The target is a STAS/SEC14 domain-containing protein from Marinicauda salina, possibly a single domain of the full protein. Its site is a mostly helical surface, where valines and other nonpolar side chains lie among acidic and basic ones.

Target sequence: MVDEADDSLDSGIRLEFDREGGFVVARVTGRRTVERGHAARTETVAFLERFDTRRVLLDLRAGDYPPDLDDSAESIIRVFRPLKGLTIALLVRPEQRDLGVVAKVVTTGNWNEMRLFEDVDSARAWLTDAP

The starting design is a minibinder of 83 residues: GYRATIYRPSGHASSRVIELDDVDAAVRPADNGDPNDLVLDLSTFDPDAVLLSQERDGNKTYFFAESEDGDYPLVVVIDEDAQ

All structures and binding effects described here come from computation, not from experiment.

The binder meets the site mainly with its strands. Its fifth and sixth strands face the target stretch from Arg97 to Thr108, while its first and seventh face the helical stretch from Leu69 to Arg81. Mutations are always in the binder, and each variant is compared with the baseline, the best design up to that point.

We begin with asparagine in place of Ser10, which ranks about the same as the start. Both side chains only graze the target's Glu74 and Arg78 from a loop, so the exchange alters little. The baseline stays.

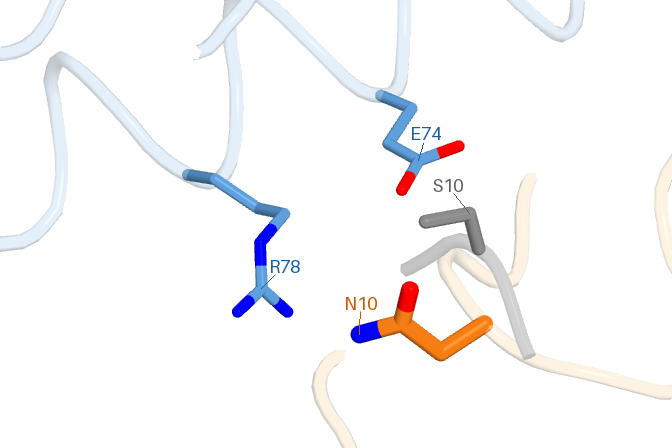
Asparagine in place of Ser10 near the target's Glu74 and Arg78, with the old side chain gray, the new one orange and target residues blue. Only one of the repeated predictions is pictured each time, with dashes for its possible hydrogen bonds; the description keeps to bonds found in a majority of the models.

Glutamine in place of Arg8, together with tyrosine in place of Phe64, leaves the ranking essentially unchanged. Position 8 gives up a marginal contact with the target's Glu74. Tyr64 still rests on the target's Val105 and Val106 and now hydrogen-bonds to Arg81, as does the backbone of binder Gly70. However, binder Tyr7 loses touch with the target's Leu69 and Asp70. Gains and losses may cancel, and neither mutation is kept.

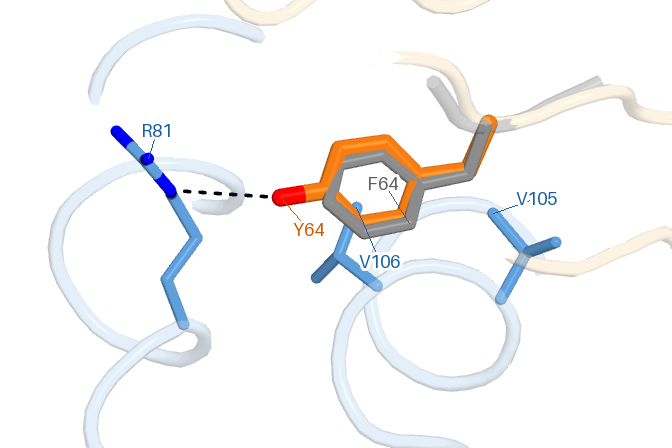
Tyrosine in place of Phe64, with the target's Arg81, Val105 and Val106.

With asparagine in place of Asp57 and phenylalanine in place of Tyr62, the modelled interface improves. Position 57, on the fifth strand, trades a salt bridge with the target's Arg97 for a hydrogen bond to Asp98. Position 62, on the sixth, loses its hydrogen bond to Asp98, but the ring stays against the target's Val101, Val102 and Val105 and also reaches Leu69. Removing a negative charge near Asp98 may help, as may a less polar ring among the valines. We cannot separate the effects, and both mutations enter the baseline.

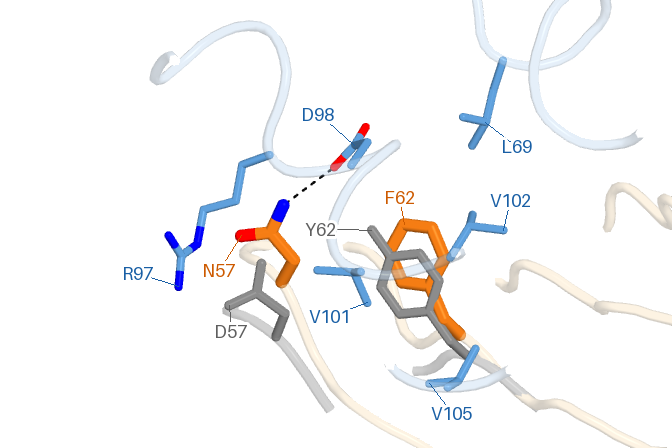
Phenylalanine in place of Tyr62 and asparagine in place of Asp57, with the target's Leu69, Arg97, Asp98, Val101, Val102 and Val105.

Aspartate in place of Asn57, combined with leucine in place of Phe64, ranks worse. Asp57 recovers the salt bridge to the target's Arg97 but sits close to the like charge of Asp98. The smaller Leu64 no longer reaches the target's Val105, and binder Glu66 loses its salt bridge to Arg81. Repulsion, poorer packing or both could be responsible.

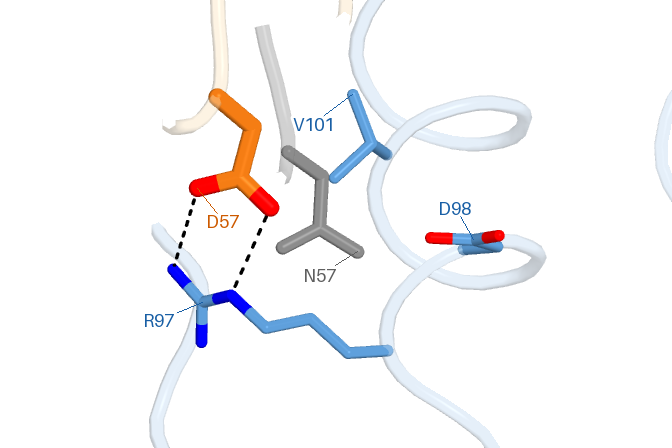
Aspartate in place of Asn57, with the target's Arg97, Asp98 and Val101.

Now take glutamate in place of both Tyr7 and Lys60. This variant is predicted to bind far more weakly, and it cannot be placed reliably on the target. In the baseline, Tyr7 lies against the target's Leu69, Asp70 and Ala73 and hydrogen-bonds to Asp70, while Lys60 forms a salt bridge with Asp98. Each mutation would bring a carboxylate toward an aspartate, a plausible source of repulsion.

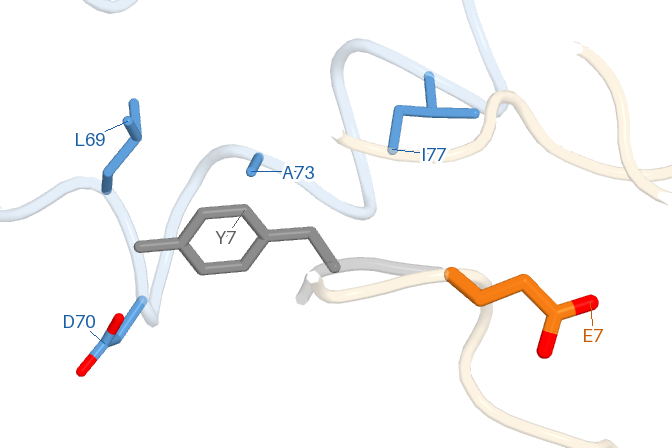
Glutamate in place of Tyr7, overlaid on the baseline pose, with the target's Leu69, Asp70, Ala73 and Ile77.

Asparagine in place of Ser10, this time on the current baseline, is computed to be neutral. Here the serine hydrogen-bonds to the target's Glu74 both through its backbone and through its side chain. Asparagine retains only the backbone bond, which suggests that the other contributes little. Serine stays.

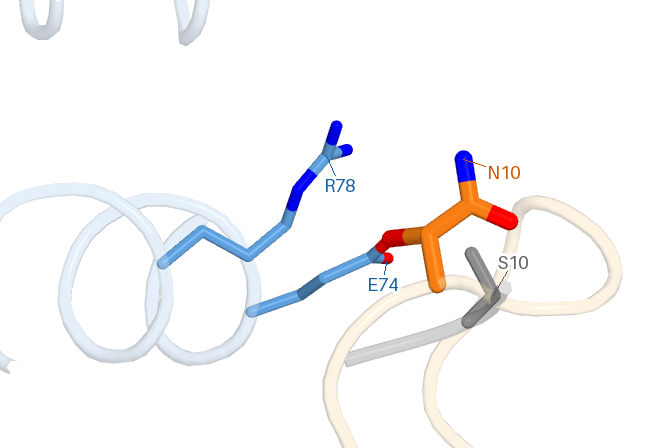
Asparagine in place of Ser10, with the target's Glu74 and Arg78.

Alanine in place of Lys60 is predicted to destabilize the complex severely. A methyl group cannot replace the salt bridge to the target's Asp98, and no dependable binding geometry emerges. Because this mutation stands alone, it points directly to the importance of this sixth-strand lysine.

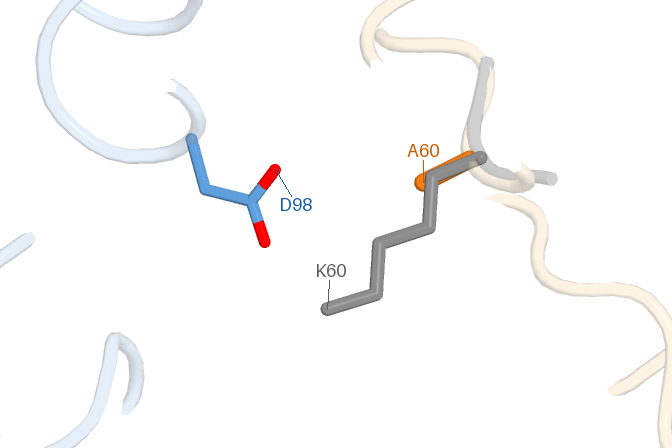
Alanine in place of Lys60, overlaid on the baseline pose, with the target's Asp98.

Threonine in place of Lys60 ranks worse, though less drastically. Short and uncharged, it makes no lasting contact with the target. Losing the bridge to Asp98 probably accounts for both results, but the contacts do not explain why threonine costs less than alanine.

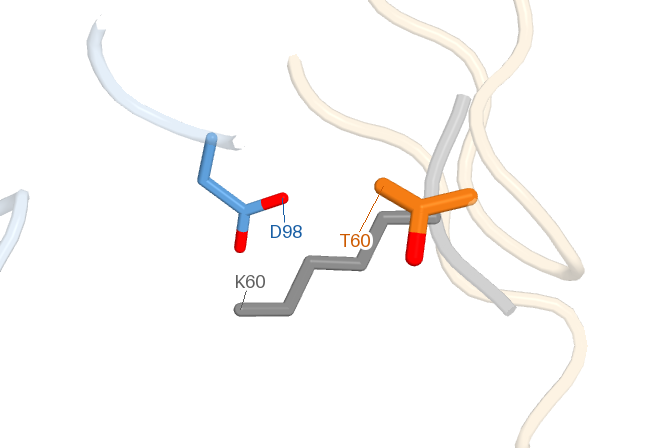
Threonine in place of Lys60, with the target's Asp98.

Glutamine in place of Glu55 and valine in place of Phe62 together are computed to be highly unfavorable. In the baseline, Glu55 lies against the target's Val101 and forms a salt bridge with Lys104, while Phe62 covers the valine patch. The mutations remove a charge and much nonpolar surface at once. The variant's placement is too uncertain to show which loss matters more.

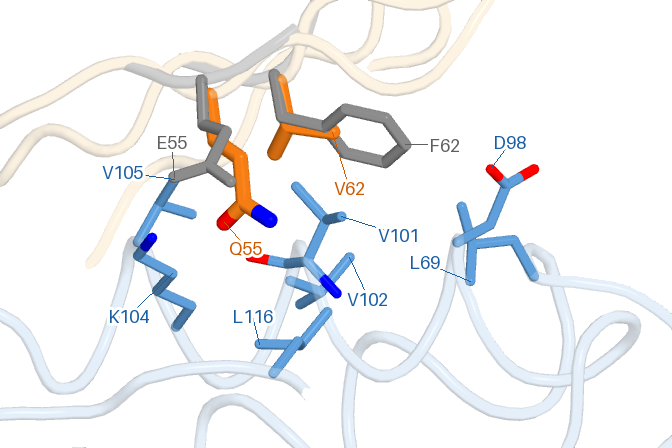
Valine in place of Phe62 and glutamine in place of Glu55, overlaid on the baseline pose, with the target's Leu69, Asp98, Val101, Val102, Lys104, Val105 and Leu116.

Glycine in place of Asn57, with threonine in place of Lys60, ranks far worse and yields no trustworthy model of the complex. Both original side chains engage the target's Asp98, and Asn57 also lies against Arg97 and Val101. Since threonine alone costs less, glycine probably adds to the damage, perhaps through lost packing or a more flexible strand.

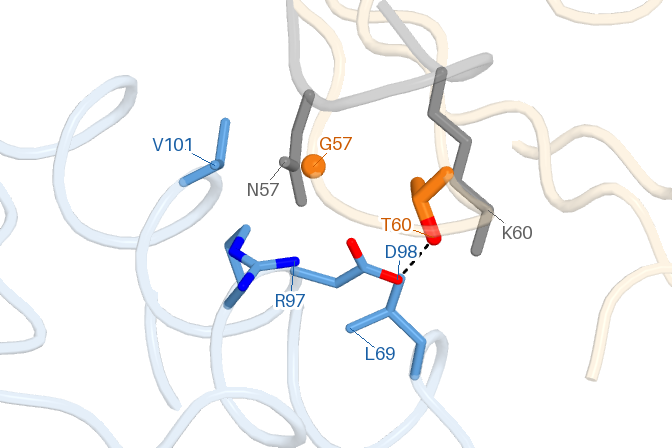
Glycine in place of Asn57 and threonine in place of Lys60, with the target's Leu69, Arg97, Asp98 and Val101.

When aspartate in place of Asn57 is paired with leucine in place of Glu66, the modelled interface deteriorates. Asp57 again bridges to the target's Arg97 while crowding the negative Asp98. Leu66, on the sixth strand, merely brushes the target's Arg81, where glutamate made a salt bridge. Both variants that restore Asp57 fall behind, which casts suspicion on it, although neither isolates it.

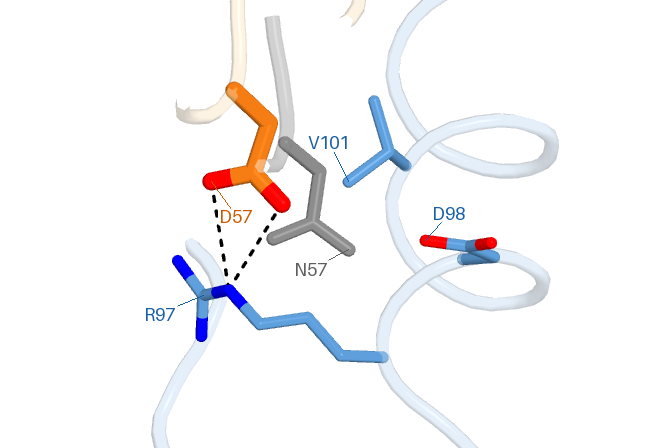
Aspartate in place of Asn57, with the target's Arg97, Asp98 and Val101.

Aspartate in place of Gly11 makes no appreciable difference to the ranking. The glycine has no steady partner, and the aspartate only skims the target's Glu74. This loop position seems too peripheral for the charge to matter, and the baseline stands.

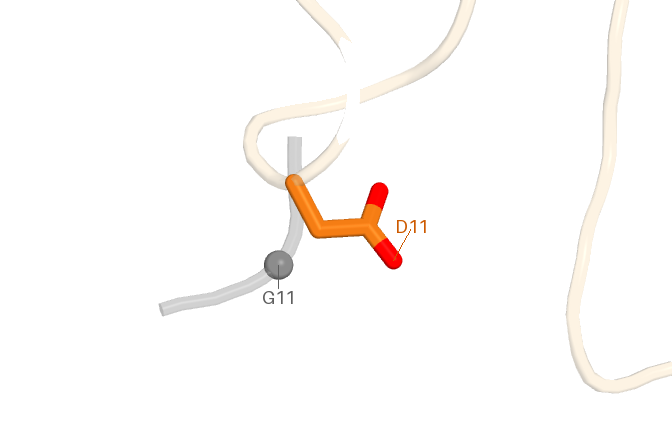
Aspartate in place of Gly11, with no target residue near enough to be drawn.

Leucine in place of Phe62, along with tyrosine in place of Phe64, is predicted to bind much more weakly. The two phenylalanines cover the target's valines from Val101 to Val106, and without them the binder's position is unresolved. Tyr64 was tolerated earlier in a different background, so leucine is the likelier cause. It may fill the patch less well than a flat ring.

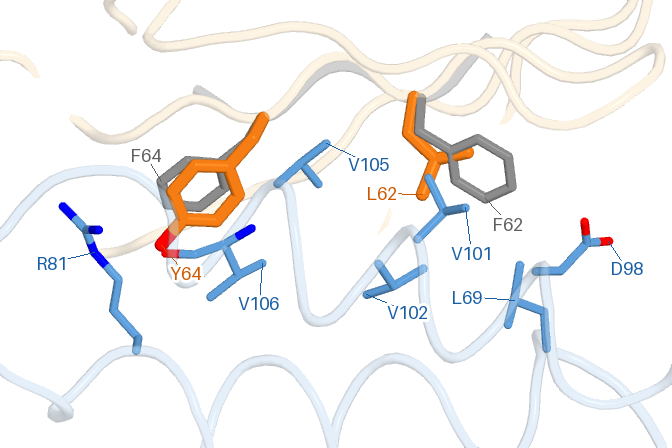
Leucine in place of Phe62 and tyrosine in place of Phe64, overlaid on the baseline pose, with the target's Leu69, Arg81, Asp98, Val101, Val102, Val105 and Val106.

Tyrosine in place of Pro73 is predicted to stabilize the complex, and it becomes the baseline. The proline, on the seventh strand, touches the target's Ile77, yet the tyrosine has no consistent target contact, so its own interactions do not explain the gain. Elsewhere, binder Phe64 now reaches Ile77, while binder Val17 and Pro9 meet the target's Asp70 and Glu74, respectively. Some contacts disappear, including the salt bridge from binder Glu66 to Arg81. The benefit may be indirect, through a change in how the strands sit on the helix.

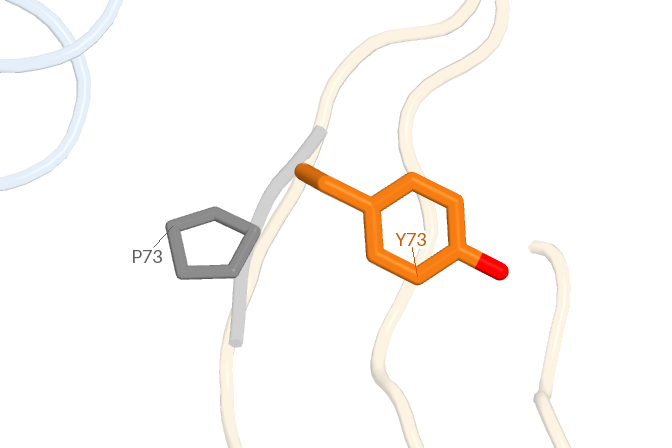
Tyrosine in place of Pro73, with the previous binder overlaid on the new pose and no target residue near enough to be drawn.

Phenylalanine in place of Leu52, with tryptophan in place of Phe62, ranks far worse. Phe52, on the fifth strand, makes fuller contact with the target's Arg81, and Trp62 adds the target's Leu69 to its neighbors. Meanwhile binder Ser53 loses its packing against the target's Val105 and Thr108, and binder Val17 leaves Asp70. The larger rings may disturb the fit, but the contacts do not explain so large a drop.

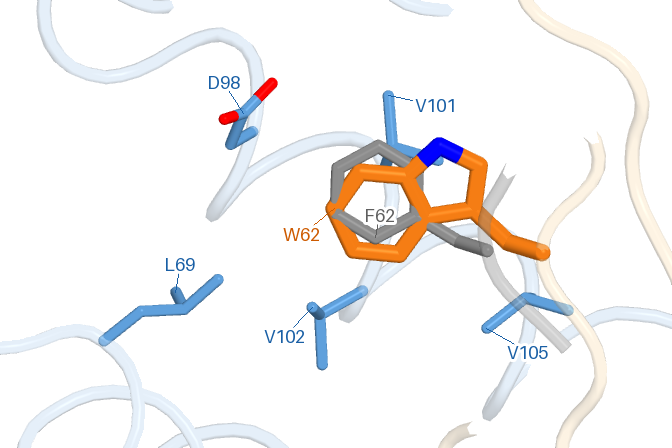
Tryptophan in place of Phe62, with the target's Leu69, Asp98, Val101, Val102 and Val105.

Tyrosine in place of Asn57 ranks level with the baseline and is not adopted. It keeps the contacts with the target's Arg97 and Val101 but lacks the hydrogen bond to Asp98. That bond therefore looks replaceable, and an uncharged side chain able to pack here may be enough.

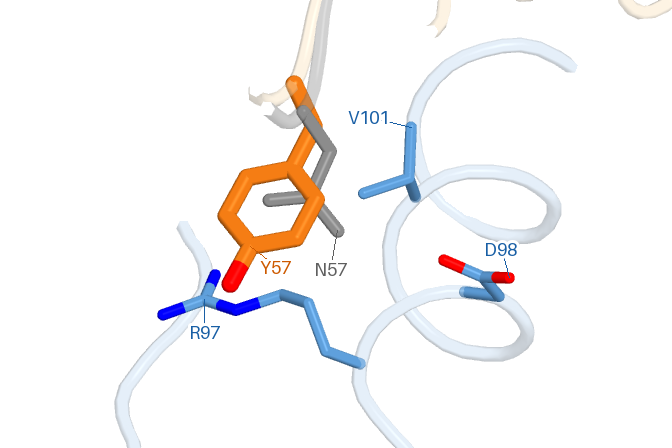
Tyrosine in place of Asn57, with the target's Arg97, Asp98 and Val101.

The best design overall carries asparagine in place of Asp57, phenylalanine in place of Tyr62 and tyrosine in place of Pro73. It ranks far better than the start, and its interface is predicted with confidence.

Final sequence: GYRATIYRPSGHASSRVIELDDVDAAVRPADNGDPNDLVLDLSTFDPDAVLLSQERNGNKTFFFAESEDGDYYLVVVIDEDAQ

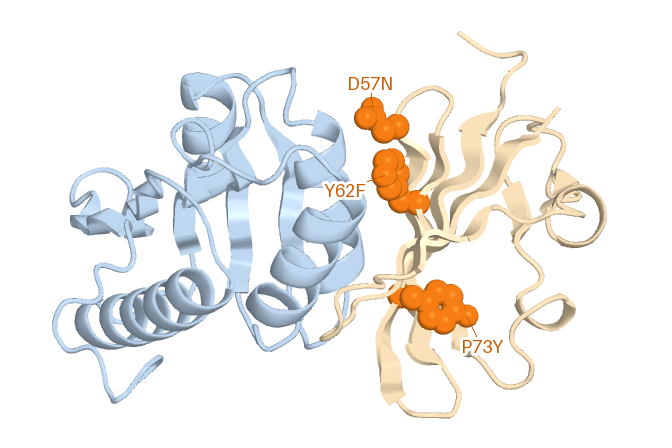
The whole final complex, with the target pale blue, the binder pale orange and the side chains that differ from the start as orange spheres.

For this target, the predictions favor aromatic rings over the nonpolar patch: binder Phe62 against Val101 and Val102, and binder Phe64 against Ile77, Val105 and Val106. Around that core they favor binder Lys60 opposite Asp98, the best-supported charge pair, and an uncharged asparagine or tyrosine at position 57. Tyrosine is preferred to proline at binder position 73, apparently for indirect reasons. The final model also retains binder Glu55 opposite Lys104, Ser53 hydrogen-bonded to the backbone of Val105, and Tyr7 against Leu69 and Asp70, though none is tested alone. Binder positions 10 and 11 tolerate the changes tried.

The predictions argue most directly against replacing Lys60 with a short, uncharged side chain. On the evidence of paired mutations, they also disfavor acidic groups facing the target's Asp70 or Asp98, glycine at binder position 57, leucine at 64, and valine, leucine or tryptophan at 62.